The antibody Fv in this run covered a largely helical, methionine-rich surface of a viral A-type inclusion protein from Cytophagales, with acidic residues at its edges and a leucine-rich stretch near the N-terminus. All structures and changes in binding described here were predicted by computation, and none was measured.

Target sequence: MRNAQAIAFSLLLLAGCQSGGNNAEKLEMEVMKVHDEVMPRMDELMDLKSQISTRISRLDSLAAASPSASSLDSLKQDGIATNQALAEADSLMMTWMNQYNPDTLKVLDEAGAVSYLSREKEKIGRVKEKFSSSIERAKKYLQSNP

Starting heavy and light chains: VH: EVQLVESGGGLVKPGGSLKLSCTASGFSFSSYHMSWVRQTPEKRLEWVAFIYKSGSTTYYPDTVKGRFTISRDNAENTLYLQMSSLKSEDTAIYYCARQHFYAFDYWGLGTTLTVSS VL: DIQMTQSPSSLSASLGGRVTITCKASQDIYRFLAWYQHKPGKGPRLLIHYASYLRPGIPSRFSGSGSGRDYSFSISNLEPEDVATYYCLQMYSGASFGAGTKLELK

Predicted starting complex, target first:
């Protein structure tokens, strides 16, 4: 398990020691807090992808040896869809990081900055939901398909 | 349009001091953490200083701790590296680097420091 | 501190070919790894971040992969402009670079 000190150059440092700030600064801290809560789960996500890929390969081998086993295709398709959900979660986080632009905050007044950061909070919240749902789906798949 | 321009390099004797500057343009300087990274004559890249976007927090590797001081002036869009007690091992090209999440996404062209008798 | 062992130190390849460079970290770095291209007289250029994600505007013939301690970087369809030195960087704890790989065309 990673801890916060291991990411020494991250955008989130010492959130508990933050002095008072305006509404936009507080909202940016909330956005980054969600990002920092989700990022450590990336390792779990990638590990689950690897495990599901192994199961799919095993199902391919079993199907080649016994072509009449129709239930193997259903398990394979569910595994493929599960891995696609995990890959989408990964891509959503990286796309969000690439698109998040601190320069936007500096050209906006406070009301505009709050509006922008509210949208970014919604976006990172959706990334968090996709991480949670795809990881849970993967765990259920692996538990059901030993 | 992101530009980082280093200046202040030169020839210094061992034990001497020198201050490097980096002027930023084309982006919101105060919104980014910044670092100095140097390239040695052996072509190795070494991180040497980090400063928080607000200027409140700095980090250094042990090789330069106590000898180098990174600072910034957000009103002037300028990053600084004050170096003292210079050694021949400090001879390098010094780059100013902008941090975005977990990478240095923009670098200057560098300024050369030579420490020699 | 985290040491990055980069291999090979130099390599020579044909135009249109493919090369692979590796970096091994002294501990898990959880994909917090970037790849840089460096040409004399210029600052380093970020190609790939978070192990496998191309920076916008970088050609798709550059690719990266890896996890844990073991990371790889590849260039396919080598072009003359790819002559450079390449470095990996970890930013999981502090910042540490690999020793670099000098790429030359035959």
């Amino acid at each position: 398990m990673r801890n916060a000190q291991a990411i020494a150059f991250s955008l989130l440092l010492l959130a508990g020691c933050q002095s008072g700030g305006n509404n936009a600064e507080k909202l940016e801290m909330e956005v980054m807090k969600v990002h920092d809560e989700v990022m450590p789960r990336m390792d779990e996500l990638m590990d689950l992808k690897s495990q599901i890929s192994t199961r799919i390969s095993r199902l391919d081998s079993l199907a080649a040896a016994s072509p009449s086993a129709s239930s193997l295709d259903s398990l394979k398709q569910d595994g493929i869809a599960t891995n696609q959900a995990l890959a989408e979660a990964d891509s959503l986080m990286m796309t969000w990081m690439n698109q998040y632009n601190p320069d936007t905050l500096k050209v906006l007044d406070e009301a505009g900055a709050v509006s922008y950061l509210s949208r970014e909070k919604e976006k990172i919240g959706r990334v968090k939901e996709k991480f949670s749902s795809s990881i849970e789906r993967a765990k259920k798949y692996l538990q059901s398909n030993p | 349009e992101v530009q980082l321009v280093e200046s202040g390099g030169g020839l210094v004797k061992p034990g001497g001091s020198l201050k490097l500057s980096c002027t930023a343009s084309g982006f919101s300087f105060s919104s980014y953490h910044m670092s100095w990274v140097r390239q040695t004559p052996e072509k190795r890249l070494e991180w040497v200083a980090f400063i928080y976007k607000s200027g409140s927090t700095t980090y250094y590797p042990d090789t330069v701790k106590g000898r180098f001081t990174i600072s910034r002036d957000n009103a002037e869009n300028t990053l600084y590296l004050q170096m003292s007690s210079l050694k021949s091992e400090d001879t390098a090209i010094y780059y100013c680097a902008r941090q975005h999440f977990y990478a240095f996404d923009y670098w200057g062209l560098g300024t050369t420091l030579t420490v020699s008798s | 501190d985290i040491q990055m062992t980069q291999s090979p130190s130099s390599l020579s390849a044909s135009l249109g070919g493919r090369v692979t460079i590796t970096c091994k970290a002294s501990q898990d770095i959880y994909r917090f790894l970037a790849w840089y291209q460096h040409k004399p007289g210029k600052g380093p250029r970020l190609l790939i971040h978070y192990a496998s994600y191309l920076r916008p505007g970088i050609p798709s013939r550059f690719s990266g992969s890896g996890s844990g301690r073991d990371y790889s970087f590849s260039i396919s369809n080598l072009e003359p402009e790819d002559v450079a030195t390449y470095y990996c960087l970890q930013m999981y704890s502090g910042a540490s670079f690999g020793a670099g790989t000098k790429l030359e065309l035959k």

Residues are numbered sequentially along each chain, not by an antibody scheme. The parent sequence means the best design at the time, initially the starting Fv.

## Mutant 1

Heavy-chain His33→Tyr and light-chain Tyr30→Asp seemed unfavorable to predicted binding. In the parent sequence, His33 had packed on target Leu11 and Tyr30 on target Asp43. The mutant could not be placed reliably on the target. An aspartate beside Asp43 may have been repelled, or the larger tyrosine may have crowded Leu11.

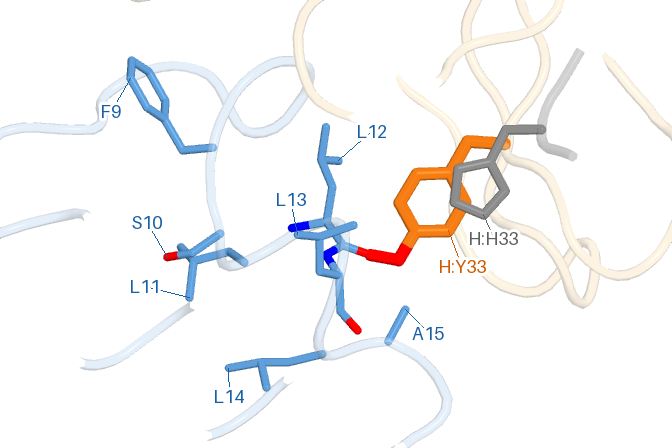
Heavy-chain His33→Tyr near target Phe9 to Ala15, with the old side chain gray, the new one orange and target residues blue. Here and below, any dashes link polar atoms that lie close in one sampled model; a bond that most other predictions lack is treated as absent in the text.

## Mutant 2

Heavy-chain Tyr52→Gln and light-chain Tyr30→Arg probably left binding about as tight in the model, and the parent sequence stayed. Gln52 kept the tyrosine's hydrogen bond to the backbone of target Leu13. Arg30 still packed on target Asp43 and added a salt bridge to it. That charge pair brought no net gain, perhaps because exposed charges are already well satisfied by water.

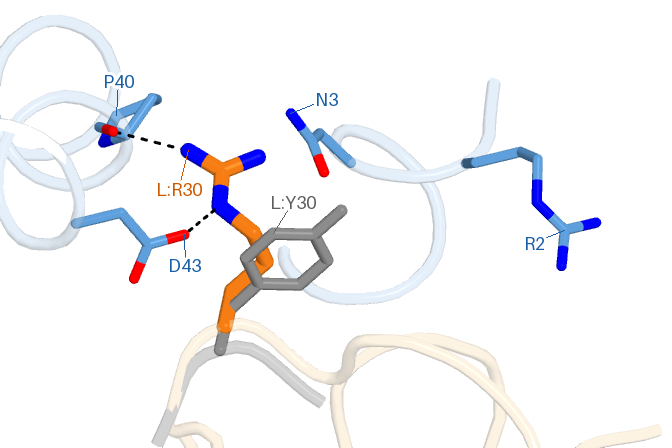
Light-chain Tyr30→Arg with target Arg2, Asn3, Pro40 and Asp43.

## Mutant 3

With heavy-chain Phe27→Leu and Tyr102→Met, binding was expected to weaken, though the call was uncertain. Phe27 had only grazed target Asp103, whereas Tyr102, in CDR-H3, had rested on target His35, Met39 and Met97. No dependable pose emerged. A flexible methionine may have been a poor substitute for the flat ring, but Phe27 could also have supported its own loop.

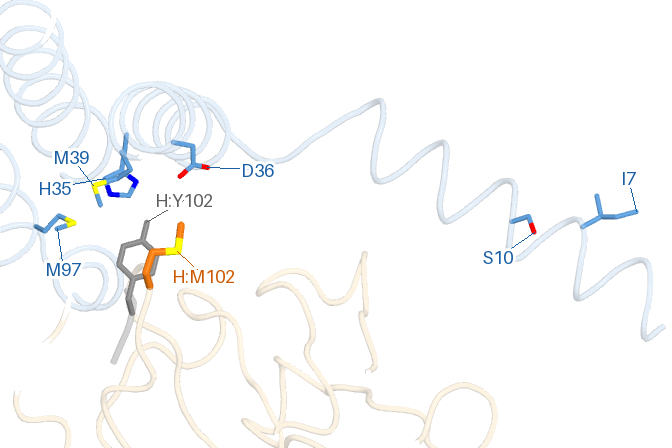
Heavy-chain Tyr102→Met with target residues including His35, Met39 and Met97.

## Mutant 4

Relative to the parent sequence, heavy-chain Tyr102→Asn with light-chain Ala95→Leu was predicted to bind worse. Ala95 had made no lasting target contact, and the mutant's placement was unresolved. A short, polar asparagine would plausibly cover less of target His35, Met39 and Met97 than tyrosine had, although the leucine may have contributed to the loss.

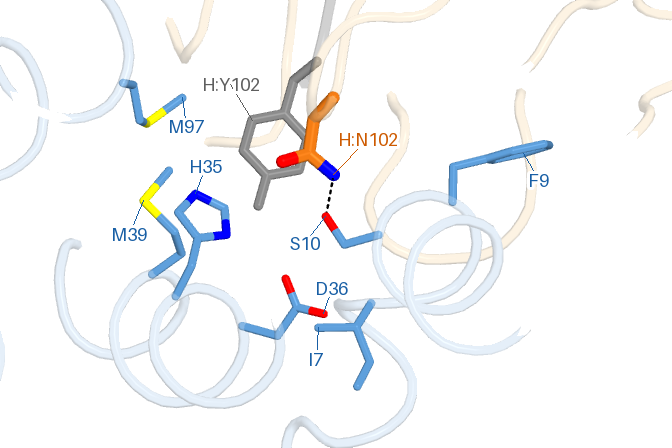
Heavy-chain Tyr102→Asn with target residues including His35, Asp36, Met39 and Met97.

## Mutant 5

For heavy-chain His100→Gln and light-chain Phe32→Ile, predicted affinity declined from the parent sequence. His100 had lightly brushed target Met97, Tyr100 and Pro102, while Phe32 had packed on target Met39. The new contacts could not be established. Aromatic rings pair well with methionine, so losing Phe32 offered one possible explanation.

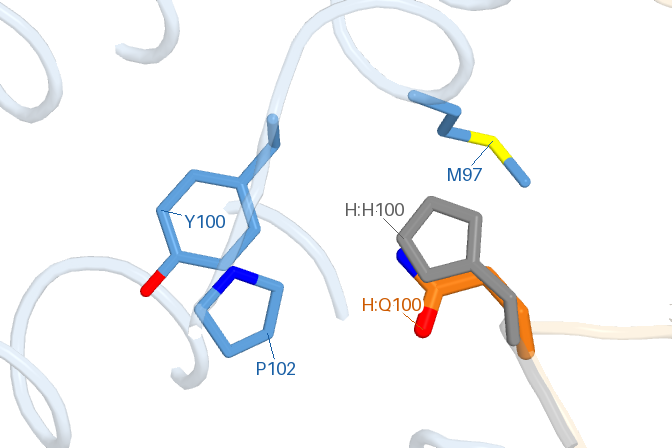
Heavy-chain His100→Gln with target Met97, Tyr100 and Pro102.

## Mutant 6

Heavy-chain Gln99→Val and His100→Val were evaluated together, and the prediction was strongly unfavorable. Gln99 had no steady target contact and His100 only marginal ones, so lost contacts did not explain the result. The mutant had no trustworthy pose. Adjacent β-branched valines may have distorted CDR-H3 just ahead of heavy-chain Phe101 and Tyr102.

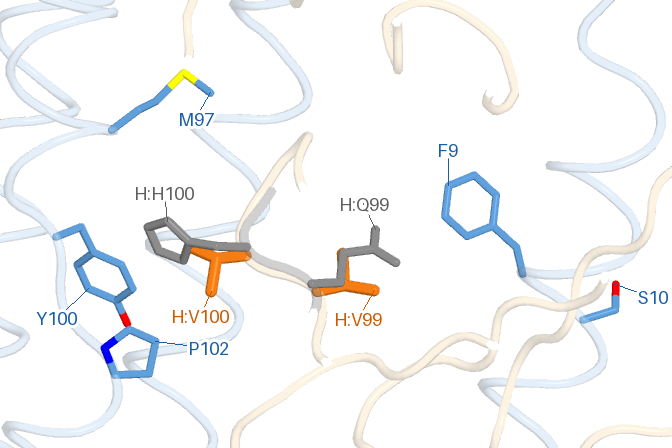
Heavy-chain Gln99→Val and His100→Val with target Phe9, Ser10, Met97, Tyr100 and Pro102.

## Mutant 7

Heavy-chain Ser31→Met and light-chain Tyr53→Arg appeared favorable to predicted binding, and this mutant became the parent sequence. Ser31 had scarcely reached target Pro102 and Lys106, but the longer methionine packed on Glu28, Pro102 and Leu105. Arg53 preserved the tyrosine's packing on target Met94 and added a salt bridge to Asp90.

Elsewhere, light-chain Arg31 gained salt bridges to target Asp43 and Asp47 and a hydrogen bond to the Asp43 backbone. Arginine plausibly suited this region because its stem can lie on methionine while its tip meets an aspartate. The credit could not be divided between the mutations.

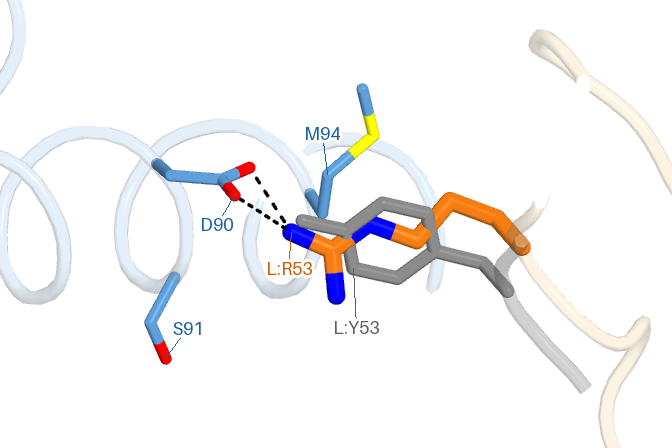
Light-chain Tyr53→Arg with target Asp90, Ser91 and Met94.

## Mutant 8

Heavy-chain Lys53→Arg and Phe101→Ile probably left the Fv binding far less tightly, by prediction. Lys53 had formed a salt bridge with target Glu28, and Phe101 had packed on His35, Trp96 and Met97. The model did not settle on a pose. Since arginine kept the charge, losing the ring from this aromatic and methionine patch seemed the likelier cause, though it was not isolated.

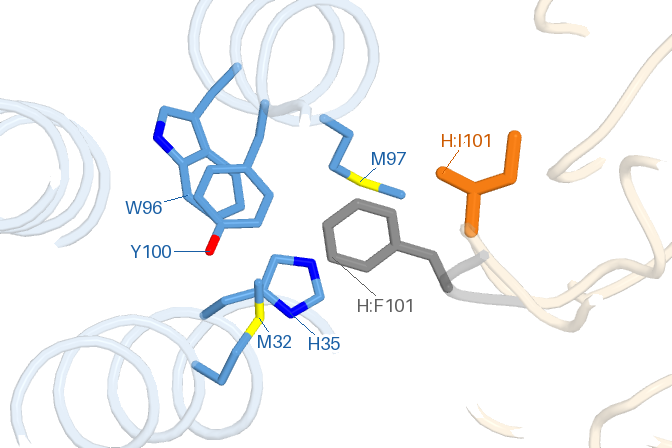
Heavy-chain Phe101→Ile, laid onto the earlier design's pose, with target Met32, His35, Trp96, Met97 and Tyr100.

## Mutant 9

When heavy-chain Lys53→Trp and light-chain Ser52→Phe were applied, binding was expected to weaken. Trp53 packed on target Glu25, giving up the lysine's salt bridge to Glu28. Phe52 packed on target Met46, which serine had hardly reached. The added packing apparently did not make up for placing a large neutral ring on an acidic patch.

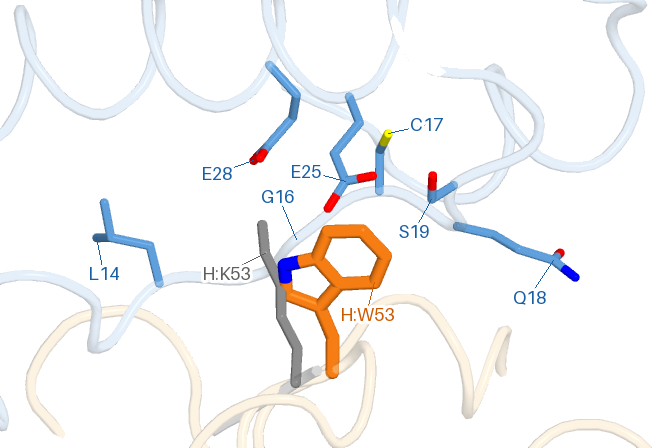
Heavy-chain Lys53→Trp with target residues including Gln18, Glu25 and Glu28.

## Mutant 10

Compared with the parent sequence, heavy-chain Met31→Ser with Tyr102→Phe was predicted to bind worse. Ser31 retained target Pro102 but lost Glu28 and Leu105. Phe102 kept target His35 and Met39 and picked up Ser10, but no longer packed on Met97. Either loss of packing could have mattered, so a role for the tyrosine hydroxyl was only suggested.

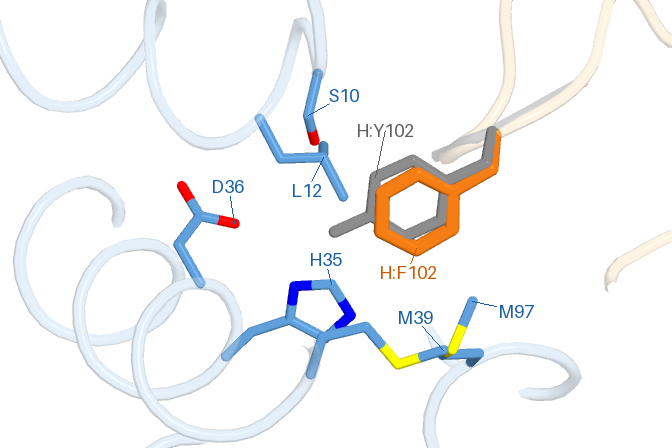
Heavy-chain Tyr102→Phe with target residues including Ser10, His35, Met39 and Met97.

## Mutant 11

For heavy-chain Tyr59→Val and light-chain Tyr30→Gln, computed affinity improved, and both mutations entered the parent sequence. Val59 packed on target Phe9 as tyrosine had. Gln30 stayed against target Asp43 but lost the contact with Arg2.

Heavy-chain Gln99 gained a hydrogen bond to the backbone of target Ala8, and heavy-chain Tyr102 packed on that alanine. Against this, heavy-chain Tyr52 lost packing on target Leu13, light-chain Tyr92 left Ala6, and light-chain Asp28 came near the like-charged Asp43. These mixed changes did not clearly explain the gain, though smaller side chains may have let the target's N-terminal stretch settle differently.

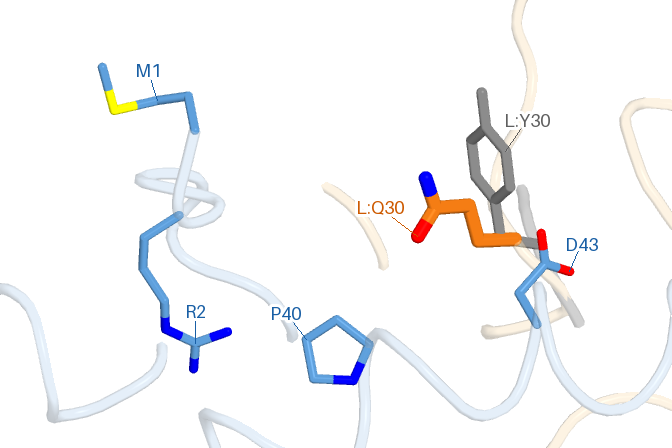
Light-chain Tyr30→Gln with target Met1, Arg2, Pro40 and Asp43.

## Mutant 12

Heavy-chain Met31→Ser and Val59→Pro were assessed together, and the computed effect was unfavorable. Both positions kept their partners, target Pro102 and Phe9 respectively. Elsewhere, hydrogen bonds from heavy-chain Ser28 to target Asp103 and from heavy-chain Gln99 to Ala8 disappeared, as did light-chain Met91 packing on Ala8. New bonds to the backbones of target Met97 and Ile7 apparently did not compensate. Proline may have strained the strand, or serine filled less space.

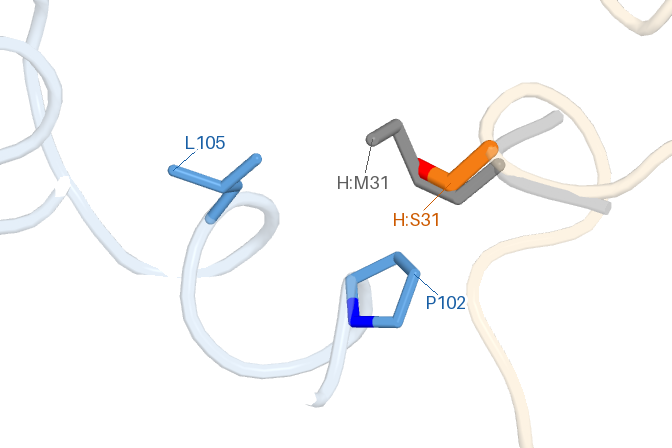
Heavy-chain Met31→Ser with target Pro102 and Leu105.

## Mutant 13

Heavy-chain Val59→Lys and Tyr102→Ile seemed highly unfavorable to predicted binding. Val59 had lain against target Phe9. Tyr102 had packed on target Ile7, Ala8, His35, Met39 and Met97, with a hydrogen bond to His35. No credible complex was obtained. Isoleucine offered neither ring nor hydroxyl, and lysine may have put a charge in nonpolar surroundings.

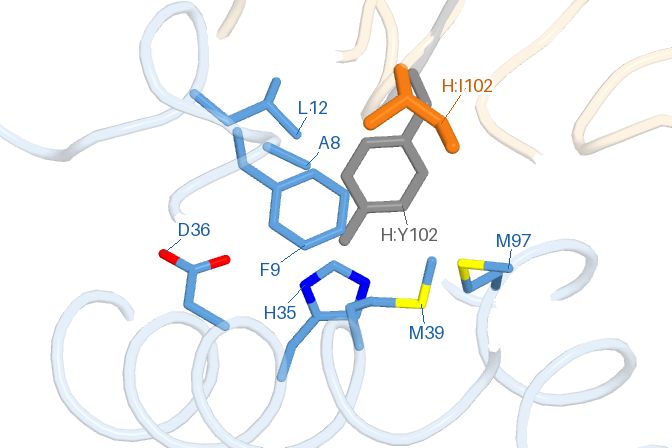
Heavy-chain Tyr102→Ile with target residues including Ala8, His35, Met39 and Met97.

## Mutant 14

Light-chain Tyr50→Val and Arg53→Asn probably left binding much looser in the model. Tyr50 had spanned target Met39, Met42, Met46 and Met94 and hydrogen-bonded to the Asp43 backbone. Val50 kept Met39 and Met94 and reached Met97, but lost the rest. Asn53 remained on Met94 and bonded to Asn98, giving up Met46 and the Asp90 salt bridge.

The pose shifted, and the heavy chain gained bonds to target Asp103 and Lys106 while losing contacts with Ala8 and Phe9. The shorter side chains seemed unable to cover the methionine patch and reach its acidic rim.

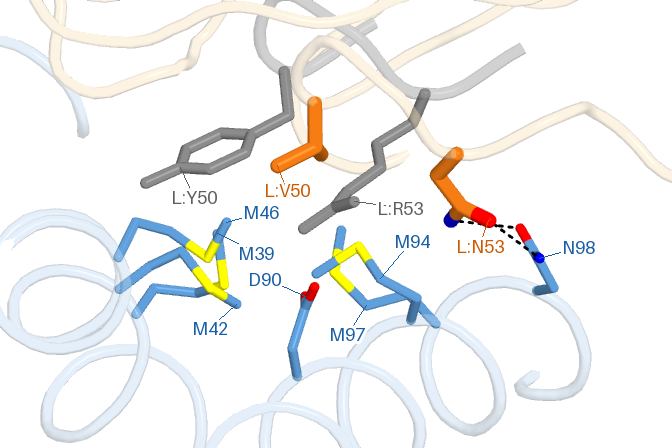
Light-chain Tyr50→Val and Arg53→Asn with target residues including Met39, Met42, Met46, Asp90 and Met94.

## Mutant 15

With heavy-chain Phe50→Val and light-chain His49→Ile, binding was expected to strengthen, and this mutant became the parent sequence. Phe50 had packed on target Phe9, whereas Val50 packed on Leu11. Light-chain position 49, in the framework, traded a faint contact with target Met94 for one with Met97.

The pose shifted. Heavy-chain Tyr52 gained hydrogen bonds to the backbones of target Ser10 and Leu13 and packed on Gly16, while heavy-chain contacts with Ile7, Ala8 and Phe9 were lost. The smaller valine may have made room for the leucine-rich stretch, although its effect was not separated from that of Ile49.

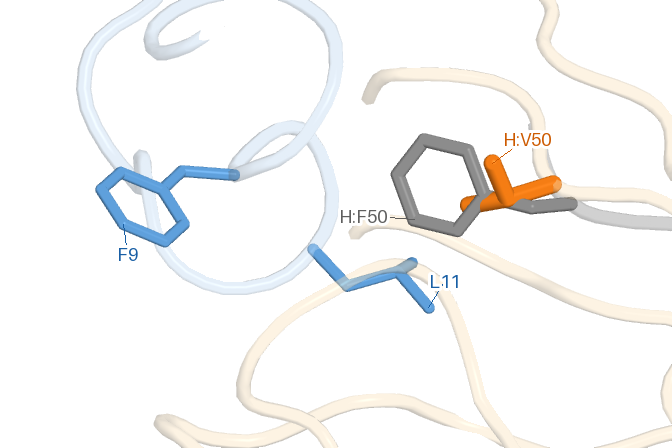
Heavy-chain Phe50→Val with target Phe9 and Leu11.

## Mutant 16

Relative to the parent sequence, heavy-chain Ser54→Gly with Tyr102→Ala was predicted to bind far worse. Ser54 had only skimmed target Gln18, but Tyr102 had packed on Leu12, Leu14, His35, Met39 and Met97 and hydrogen-bonded to His35. The mutant's position on the target was undetermined. Alanine probably left a central gap, and glycine may have loosened CDR-H2.

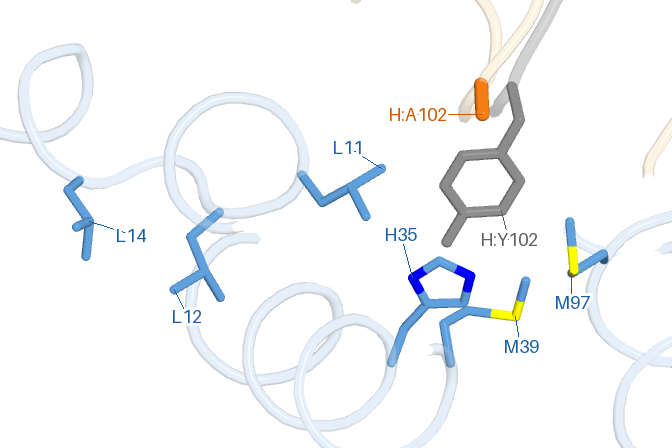
Heavy-chain Tyr102→Ala with target Leu11, Leu12, Leu14, His35, Met39 and Met97.

## Mutant 17

For heavy-chain Ser28→Arg and light-chain Tyr92→Arg, predicted affinity fell sharply. Ser28 had hydrogen-bonded through its backbone to target Asp103 and packed on Lys106, whereas Arg28 packed on Leu105 and bonded to its backbone. Tyr92 had just brushed target Leu12, and Arg92 packed on Ile7 and formed a salt bridge with Asp43.

The pose shifted, adding contacts with target Phe9, Asp43 and Asp103 but breaking those from heavy-chain Val50 to Leu11 and heavy-chain Tyr52 to Ser10 and Leu13. Losing that hold probably outweighed the new salt bridge.

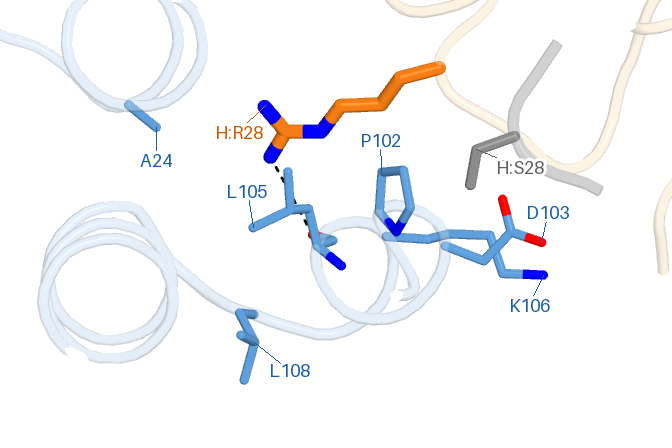
Heavy-chain Ser28→Arg with target residues including Pro102, Asp103, Leu105 and Lys106.

## The resulting design

Mutant 15 was the best design overall, with a confidently modelled interface and far better predicted binding than the start. It carried heavy-chain Ser31→Met, Phe50→Val and Tyr59→Val, and light-chain Tyr30→Gln, His49→Ile and Tyr53→Arg.

Final sequence: VH: EVQLVESGGGLVKPGGSLKLSCTASGFSFSMYHMSWVRQTPEKRLEWVAVIYKSGSTTVYPDTVKGRFTISRDNAENTLYLQMSSLKSEDTAIYYCARQHFYAFDYWGLGTTLTVSS VL: DIQMTQSPSSLSASLGGRVTITCKASQDIQRFLAWYQHKPGKGPRLLIIYASRLRPGIPSRFSGSGSGRDYSFSISNLEPEDVATYYCLQMYSGASFGAGTKLELK

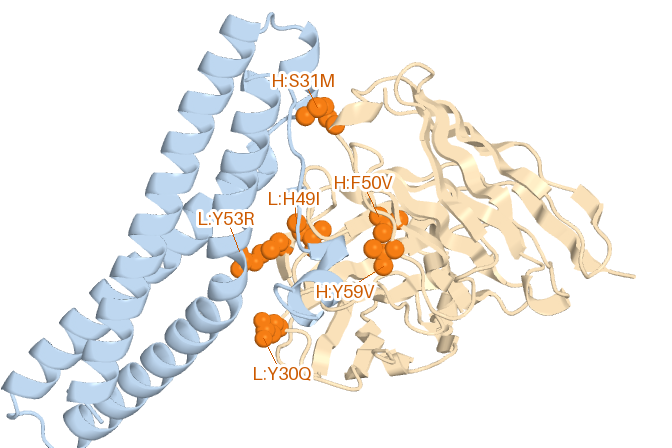
The whole final complex, with the target pale blue, the binder pale orange and side chains that differ from the start as orange spheres.

## What the predictions favored

Mutations always came in pairs, so these preferences are inferences. At the center, the predictions favored aromatic rings: heavy-chain Phe101 and Tyr102 on the surface around target His35 and Met97, light-chain Phe32 on Met39, and light-chain Tyr50 across the methionine patch.

At the rim, they favored long, positive side chains, with heavy-chain Lys53 facing target Glu28, light-chain Arg31 facing Asp43 and Asp47, and light-chain Arg53 facing Asp90. Neutral glutamine served at light-chain position 30. Near target Pro102 and Asp103, heavy-chain Met31 supplied packing and Ser28 a backbone hydrogen bond. Along the leucine-rich stretch, a small hydrophobic residue at heavy-chain position 50 met Leu11 while heavy-chain Tyr52 bonded to the target backbone.

The predictions argued against replacing the central rings, altering heavy-chain Gln99 and His100 despite their modest contacts, putting aspartate at light-chain position 30, or gaining a peripheral salt bridge at the expense of the hold on the leucine-rich stretch.